User: My target is a PIR superfamily protein from Caudoviricetes, the tailed bacteriophages. Where does my nanobody sit on it?

Target: MKSCYSERPEMIQKLDDNSYAFNYNIEEVKKDDETYYECEQVIINESNINDDSIIRDVLLNNWDVNQQLKMVNDYFAYKLGLNKDEMCKTRYENFLDFRSKLKTSVTKSII

Starting nanobody: EVQLVESGGGVVQPGGSLRLSCVASRINFWLSGMAWYRQTPGNQRDWLATITVLGRTHYADSVKGRFTVSRDNAKNTVYLQMNSLRPEDTALYYCRDNFGDYWGQGTLVTVSS

Modelled complex:
């Protein structure tokens, strides 16, 4: 979900006792005479968070469990020669690369 | 709506070079990989190259060593540098996002003397 801010937001922002905002893909936007920031935002409805819970919730915000399982199954079908569509390979590789990129970003923000 | 706009196509002699660009809008470039395909009349689109959000690349054997895919996330743009072009590289070239079924309109590359 896109969100707008007048100042650059932090990646992890406490909203109240039981929720956080995770902000990623933060971009400066200059439109007309205004400068503001847009980002993708995930609301995490948990009072206690850690790297793993943030990563899980961000991944689920983009792909539900069935979609994630399909990517894994498609990748193995490709590796076994049962499906020759290169996108079966590259979708899962990109998913894992996104997860790795996210983990690096989250670790820097918490630690 | 998602829009993918390819550019940089044209006419070039064999052995020449071209650089294609694909500007993506309303795609979360932070999370999505990009791919290049090409199509000749009467044929299906052939996969050429893929680049992930971390810059991991893969190439079809037919273009490996001659084509290079790259991305500039700040500009929401993916590039295809095409070197040592051959007449069989003549095609309509498309970019595609890795997770969706969105395609651009394509940019025409013609390799002829």
């Amino acid at each position: 979900m896109k969100s707008c801010y007048s100042e650059r937001p932090e990646m992890i922002q406490k909203l109240d006792d039981n929720s956080y905002a995770f902000n990623y893909n933060i971009e400066e936007v200059k439109k007309d005479d205004e400068t503001y920031y847009e980002c993708e935002q995930v609301i995490i409805n948990e009072s206690n968070i850690n790297d793993d819970s943030i990563i899980r919730d961000v991944l689920l915000n983009n792909w539900d469990v069935n979609q994630q399982l399909k990517m894994v199954n498609d990748y193995f079908a490709y590796k076994l020669g049962l499906n020759k569509d290169e996108m079966c390979k590259t979708r899962y590789e990109n998913f894992l690369d996104f997860r790795s990129k996210l983990k690096t970003s989250v670790t820097k923000s918490i630690i | 709506e998602v829009q993918l706009v390819e550019s940089g196509g044209g006419v070039v002699q064999p052995g020449g070079s071209l650089r294609l660009s694909c500007v993506a809008s309303r795609i979360n470039f932070w999370l999505s990989g990009m791919a290049w395909y090409r199509q000749t009349p009467g044929n299906q689109r052939d996969w050429l190259a893929t680049i992930t959000v971390l810059g991991r690349t893969h190439y079809a054997d037919s273009v490996k060593g001659r084509f290079t895919v790259s991305r500039d996330n700040a500009k929401n743009t993916v590039y295809l540098q095409m070197n040592s072009l051959r007449p069989e590289d003549t095609a309509l070239y498309y970019c595609r996002d890795n997770f969706g079924d969105y395609w651009g309109q394509g940019t025409l590359v013609t390799v002829s003397s």

Expert: Mainly on a helical stretch carrying target Thr90, Arg91, Glu93, Asn94, Asp97 and Phe98, with Tyr24 and Trp63 nearby. Every structure and binding verdict here comes from prediction, not measurement. Numbering runs sequentially along each chain.

User: Is Trp30Tyr/Thr52Phe/Leu54Arg/His58Asn expected to increase affinity?

Expert: No; a large decrease is expected, with no reliable pose. In the starting binder, CDR1's Trp30 rests against target Tyr24, Phe98 and Lys101, while CDR2's Thr52, Leu54 and His58 cover target Glu93 and Asp97. Both patches may suffer.

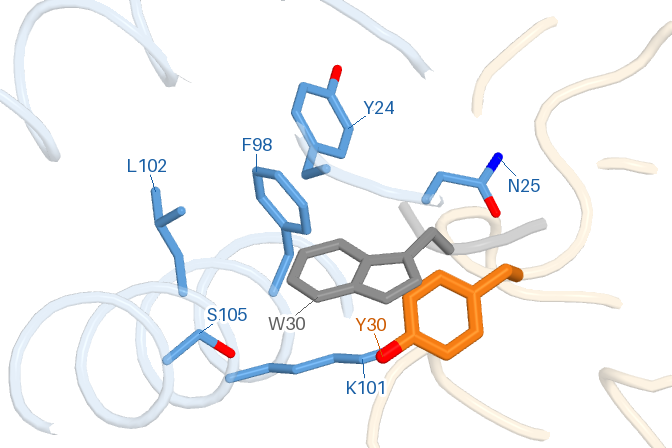
Trp30Tyr is overlaid on the earlier pose, old side chain gray and new orange, with target residues including Tyr24, Phe98 and Lys101 in blue. These views use one predicted model apiece and draw its polar contacts as dashes; only those that persist from model to model count as bonds in the text.

User: Suppose someone swaps in Gly33Thr/Asn98Gln. Is that an upgrade?

Expert: No, a large predicted downgrade. Binder Gly33 and Asn98 originally hydrogen-bond to target Asn94 and Thr90, respectively. The variant cannot be placed confidently, so the cause is unclear.

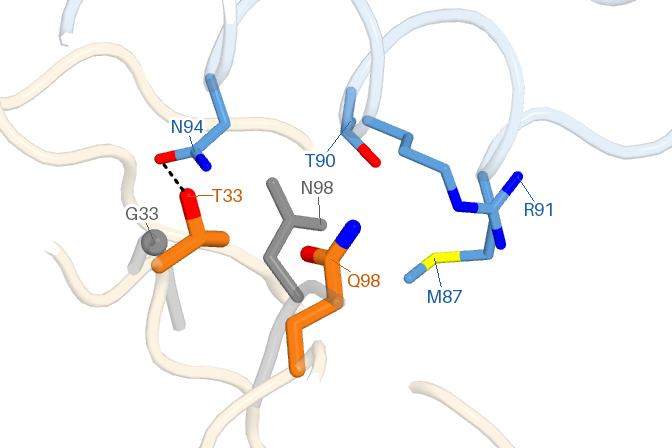
Asn98Gln/Gly33Thr appears beside target Thr90, Arg91 and Asn94.

User: Briefly, what is the expected effect of Leu31Ile/Ser32Ala?

Expert: It is expected to enhance binding, becoming the best design so far. Binder Ile31 keeps leucine's hydrophobic packing against target Trp63 and Phe98, while position 32 still only grazes the target. Binder Arg56 gains a salt bridge to target Glu93, but two hydrogen bonds disappear elsewhere, so contacts explain the gain only partly.

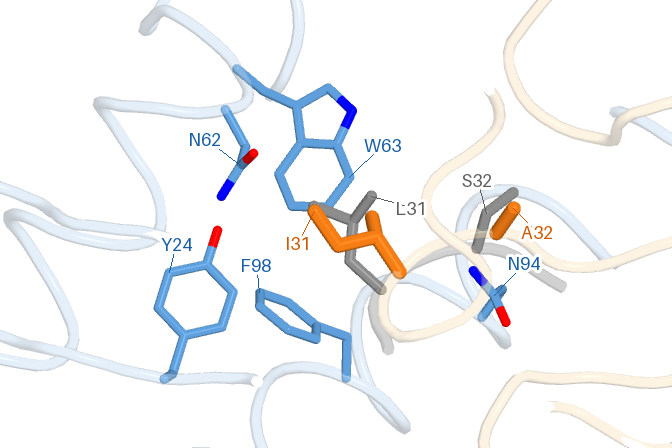
Leu31Ile/Ser32Ala appears beside target Trp63, Asn94 and Phe98.

User: Would Thr50Ile/Val53Met/Arg96Asn/Phe99Tyr hurt binding?

Expert: Yes, it's predicted to hurt badly, leaving no credible pose. Replacing binder Arg96 removes a positive charge near target Arg91, but disturbed packing at the other three positions may outweigh any relief.

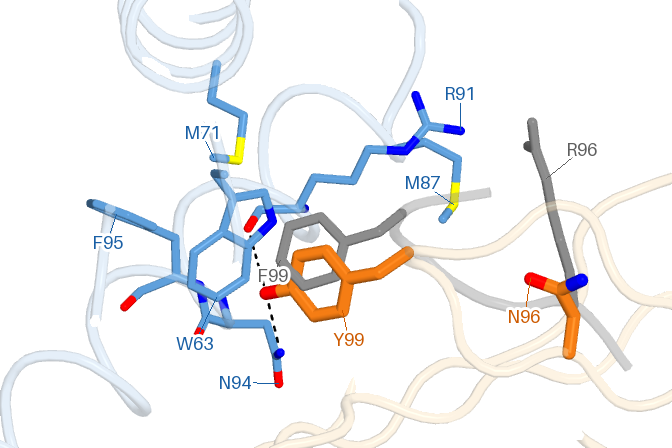
Phe99Tyr/Arg96Asn appears beside target Trp63, Arg91 and Asn94.

User: Is Ala32Gly/Phe99Leu expected to increase affinity?

Expert: No; a decrease is expected. CDR3's Phe99 lies among target Trp63, Met71, Arg91, Asn94 and Phe95, whereas leucine reaches only Trp63. Uncompensated loss of packing, or glycine loosening CDR1, could be responsible.

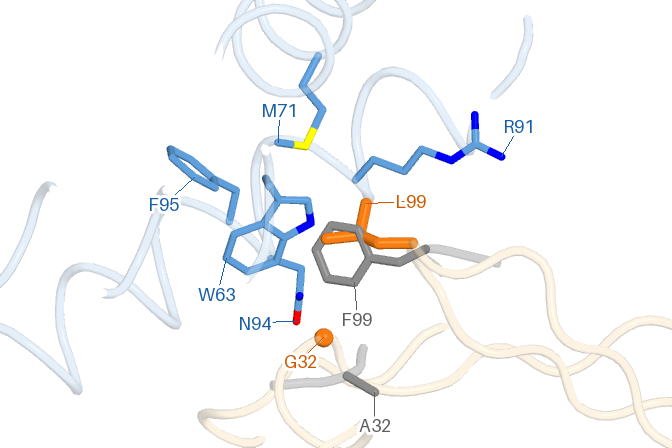
Phe99Leu/Ala32Gly appears beside target Trp63, Met71 and Phe95.

User: Would Trp30Val/Thr52Asn be an upgrade?

Expert: No, a steep predicted downgrade, without a dependable pose. Valine probably cannot span target Tyr24, Phe98 and Lys101 as tryptophan does, and asparagine may miss threonine's hydrogen bond to target Asp97.

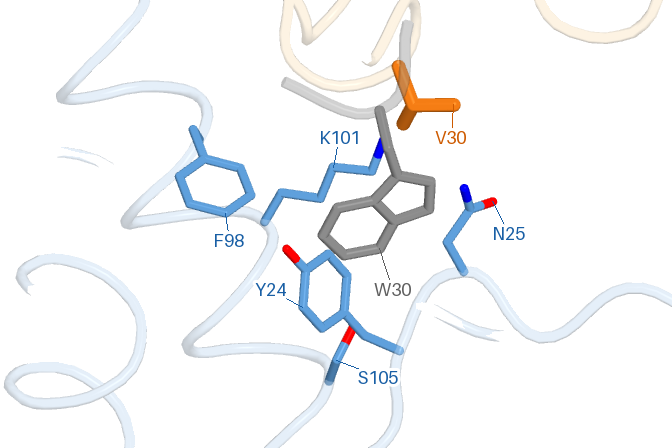
Trp30Val is overlaid on the earlier pose near target Tyr24, Phe98 and Lys101.

User: What should Ile31Glu/Arg96Leu do to binding?

Expert: It is expected to diminish it. Binder Glu31 hydrogen-bonds to target Tyr24 and Asn62 but leaves Trp63, and burying a charge beside aromatic rings is probably costly. Binder Leu96 removes the like charge near target Arg91 but makes no lasting contact.

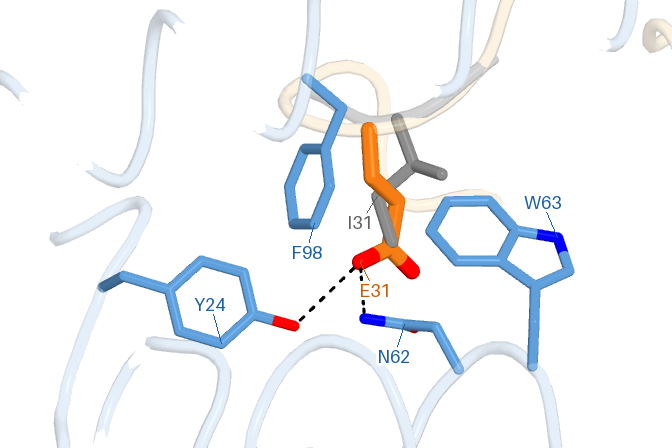
Ile31Glu appears beside target Tyr24, Asn62, Trp63 and Phe98.

User: Would Arg56His/His58Pro hurt?

Expert: Yes, it's predicted to hurt severely, and no trustworthy pose emerges. Binder Arg56 forms salt bridges with target Glu93 and Asp97, and binder His58 hydrogen-bonds to that glutamate. Mostly neutral histidine and proline, which donates no hydrogen bond, probably suit this acidic patch poorly.

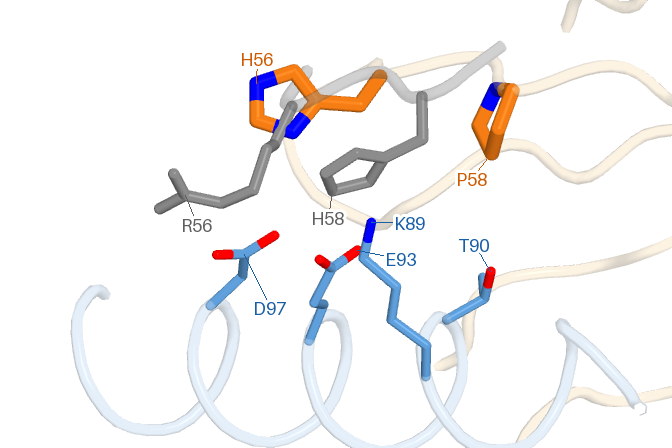
His58Pro/Arg56His appears beside target Lys89, Glu93 and Asp97.

User: Is His58Asn/Phe99Tyr expected to increase affinity?

Expert: Yes, an increase is expected, making this the best design so far. Binder Asn58 hydrogen-bonds to target Lys89 as well as Glu93. Binder Tyr99 trades some packing for hydrogen bonds to target Asn94 and the backbone of Arg91 and Phe95, plausibly a useful exchange. Both replacements also occur in earlier losing variants, so their companions matter.

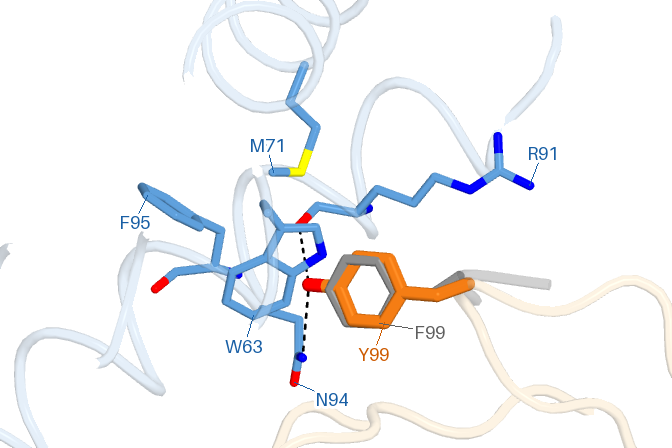
Phe99Tyr appears beside target Arg91, Asn94 and Phe95.

User: Suppose Ile31Met/Gly33Val/Val53Ile/Asn58Asp goes in. An upgrade?

Expert: No, a major predicted downgrade, with placement uncertain. Binder positions 31, 33 and 53 all make backbone hydrogen bonds to target Asn94, which the new side chains might disturb. Binder Asp58 could also repel target Glu93.

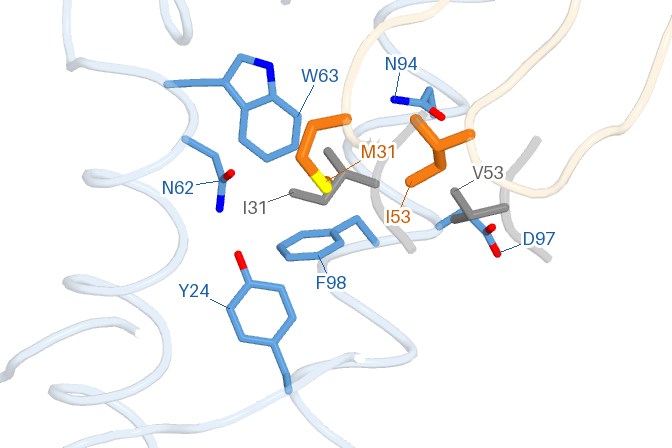
Ile31Met/Val53Ile appears beside target Trp63, Asn94 and Phe98.

User: What is the expected effect of Ile31Gln/Val53Ser/Arg56Lys/Tyr99Met?

Expert: It is expected to diminish binding greatly, with no convincing pose. Two hydrophobic binder residues against target Phe98 turn polar, and methionine lacks tyrosine's hydrogen-bonding hydroxyl. Either could contribute.

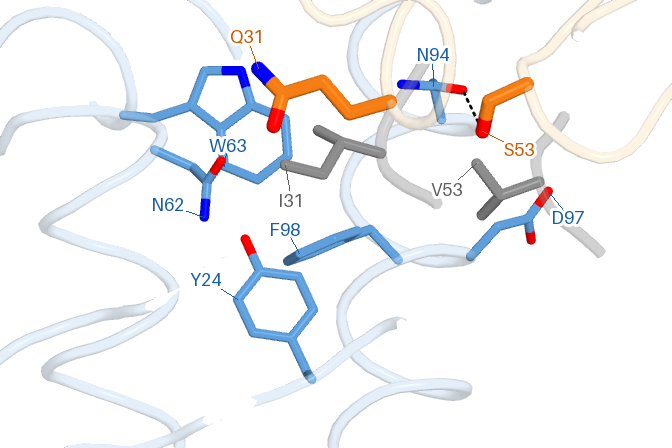
Ile31Gln/Val53Ser appears beside target Trp63, Asp97 and Phe98.

User: Would Trp30Leu/Val53Asn hurt how it sticks?

Expert: Yes, it's predicted to hurt greatly. Binder Leu30 keeps target Asn25 but loses Tyr24 and Lys101. Binder Asn53 adds hydrogen bonds to target Asn94 while leaving Asp97 and Phe98. The new bonds apparently cannot repay the lost packing.

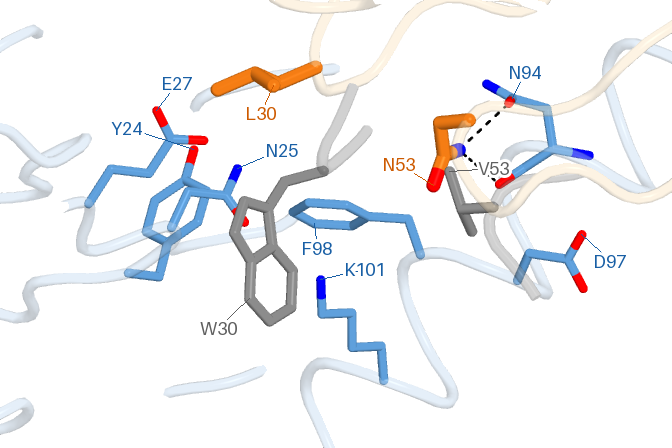
Trp30Leu/Val53Asn appears beside target Tyr24, Asn94, Phe98 and Lys101.

User: Is Thr50Ile/Asn98Phe expected to raise affinity?

Expert: No; a decrease is expected. Binder position 50 still touches target Thr90, and the new ring adds packing on target Met87, Thr90, Arg91 and Asn94. Hydrogen bonds to target Asn25 and Lys89 vanish while others form, so the contacts offer no clear explanation.

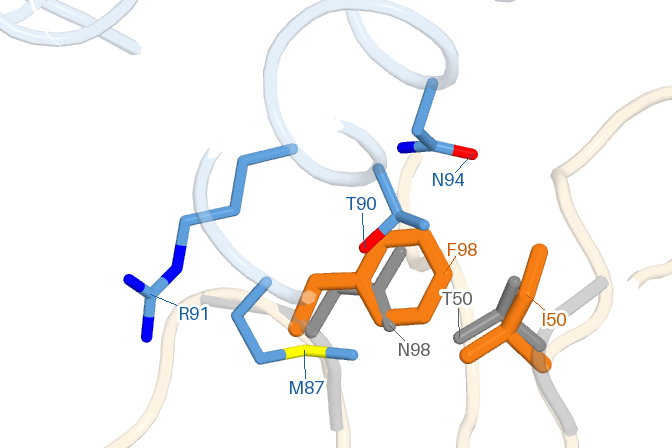
Asn98Phe/Thr50Ile appears beside target Met87, Thr90 and Arg91.

User: Would swapping in Ile31Val/Arg56Val/Asn98Ser/Tyr99Thr be an upgrade?

Expert: No, a large predicted downgrade. Binder Val31 and Ser98 preserve most local contacts, but Val56 loses the salt bridge to target Asp97, and binder Thr99 has no stable partner. Binder Trp30 also slips off target Tyr24 and Lys101. These losses probably add up.

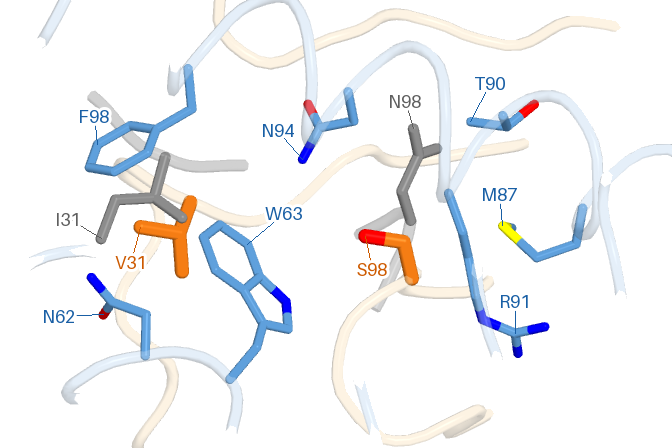
Ile31Val/Asn98Ser appears beside target Trp63, Arg91 and Phe98.

User: In short, what should Asn28Ile/Tyr99Phe do?

Expert: It is expected to diminish binding sharply. Binder Ile28 loses asparagine's hydrogen bond to target Asn25, and binder Phe99 regains broader packing but gives up tyrosine's hydrogen bonds. A new salt bridge from binder Arg26 to target Glu27 seems insufficient compensation.

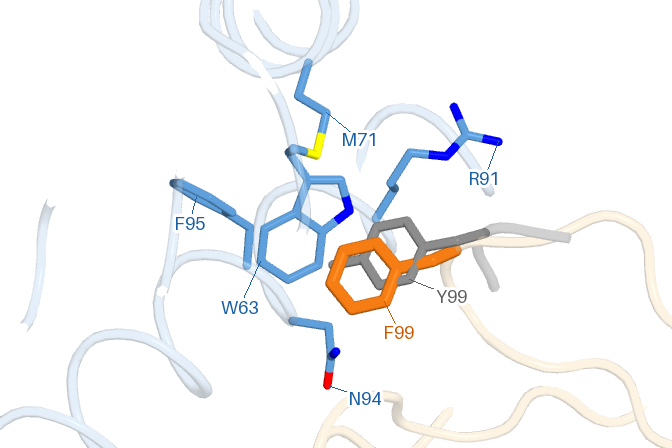
Tyr99Phe appears beside target Trp63, Met71 and Phe95.

User: Would Ile31Leu/Gly33Phe/Leu54Arg/Asn98Arg hurt?

Expert: Yes, it's predicted to hurt badly, with the pose unresolved. Binder Leu54 touches target Lys101 and binder Asn98 adjoins target Arg91, so arginines at those positions may meet charge repulsion.

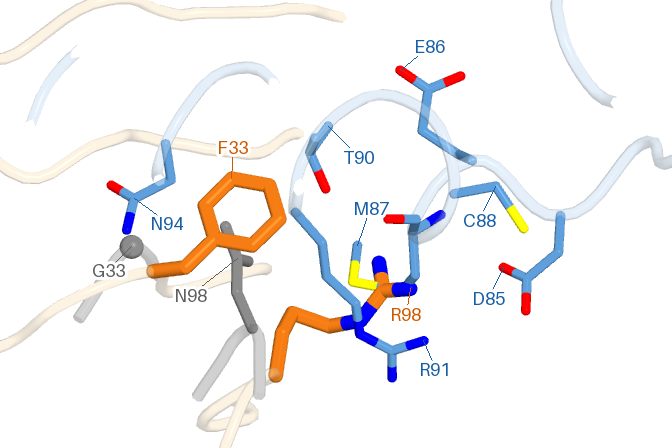
Asn98Arg/Gly33Phe is overlaid on the earlier pose near target Thr90, Arg91 and Asn94.

User: Is Ile31Leu/Ala32Phe/Gly33Leu/Val53Phe expected to increase affinity?

Expert: No; a large decrease is expected. All four binder positions lie near target Asn94, and their combined bulk may crowd it, though no reliable pose exists to support that.

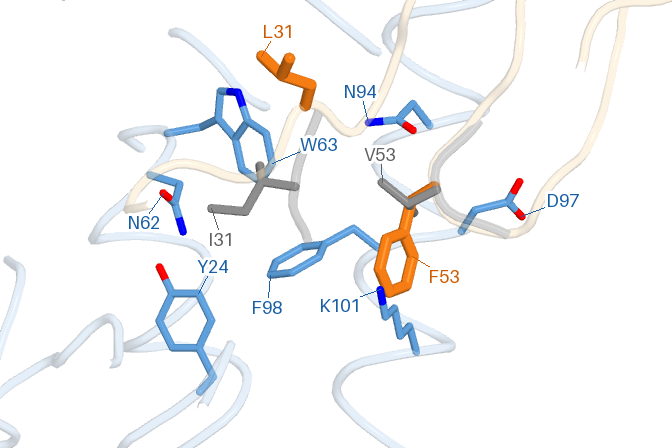
Val53Phe/Ile31Leu is overlaid on the earlier pose near target Trp63, Asn94 and Phe98.

User: Suppose someone swaps in Gly33Leu/Thr50Ser/Asn98Gln/Tyr99Thr. An upgrade?

Expert: Yes, a predicted upgrade, and now the best design so far. Binder Leu33 exchanges glycine's backbone hydrogen bond for packing against target Thr90 and Asn94. Binder Gln98 rests on target Met87 instead of bonding to Arg91, while binder Ser50 and Thr99 only skim the surface. Binder Arg96 also no longer sits near target Arg91. Smaller side chains at 50 and 99 may make room for leucine, offsetting tyrosine's lost bonds, but no replacement can be credited alone.

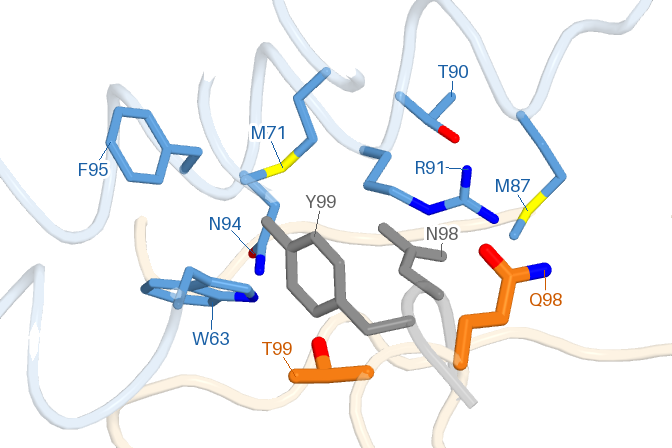
Tyr99Thr/Asn98Gln appears beside target Trp63, Met87 and Asn94.

User: Would Ile31Leu/Leu54Phe hurt?

Expert: Yes, it's predicted to hurt a lot. Binder Leu31 loses target Trp63, and binder Trp30 loses target Ser105, although binder Phe54 keeps leucine's contacts and adds target Ser100. These modest shifts do not fully explain so large a drop.

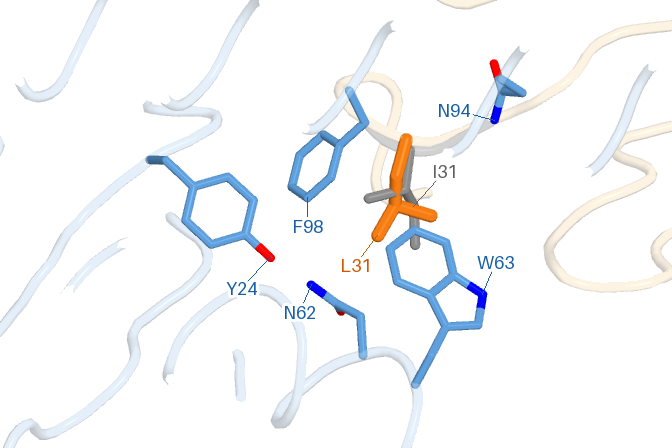
Ile31Leu appears beside target Asn62, Trp63 and Phe98.

User: Which design is best overall?

Expert: The one carrying Leu31Ile/Ser32Ala/Gly33Leu/Thr50Ser/His58Asn/Asn98Gln/Phe99Thr. It is predicted to bind far better than the start, with a confidently modelled interface.

Its sequence: EVQLVESGGGVVQPGGSLRLSCVASRINFWIALMAWYRQTPGNQRDWLASITVLGRTNYADSVKGRFTVSRDNAKNTVYLQMNSLRPEDTALYYCRDQTGDYWGQGTLVTVSS

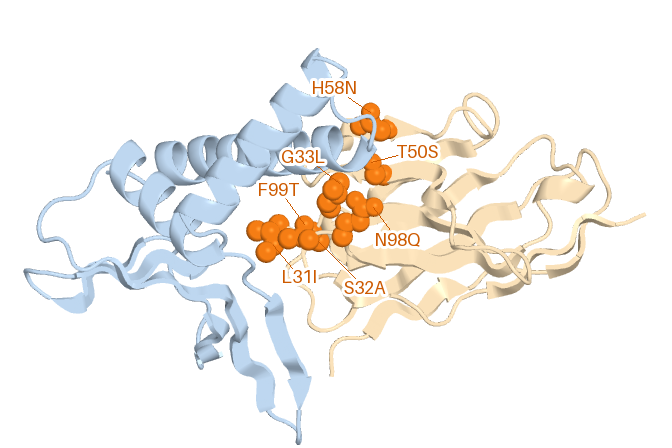
The whole final complex shows the target in pale blue and the binder in pale orange, with side chains that differ from the start as orange spheres.

User: What does this target want from a binder?

Expert: Replacements always come in groups here, so individual preferences are inferences. The predictions favor a broad aromatic at binder position 30, with compact hydrophobics, Ile31 and Val53, together covering target Tyr24, Trp63 and Phe98. Binder Asn28 adds a hydrogen bond at the edge. Around target Glu93 and Asp97, they favor hydrogen bonding from binder Thr52 and Asn58, positive charge from Arg56, and packing from Leu54.

Near target Asn94, two binder arrangements fare well: Gly33 with a hydrogen-bonding Tyr99 or, better, Leu33 with Gln98 and small Ser50 and Thr99. The predictions argue against shrinking binder Trp30, making positions 31 or 53 polar, removing Arg56, or adding bulk around target Asn94 without making room nearby.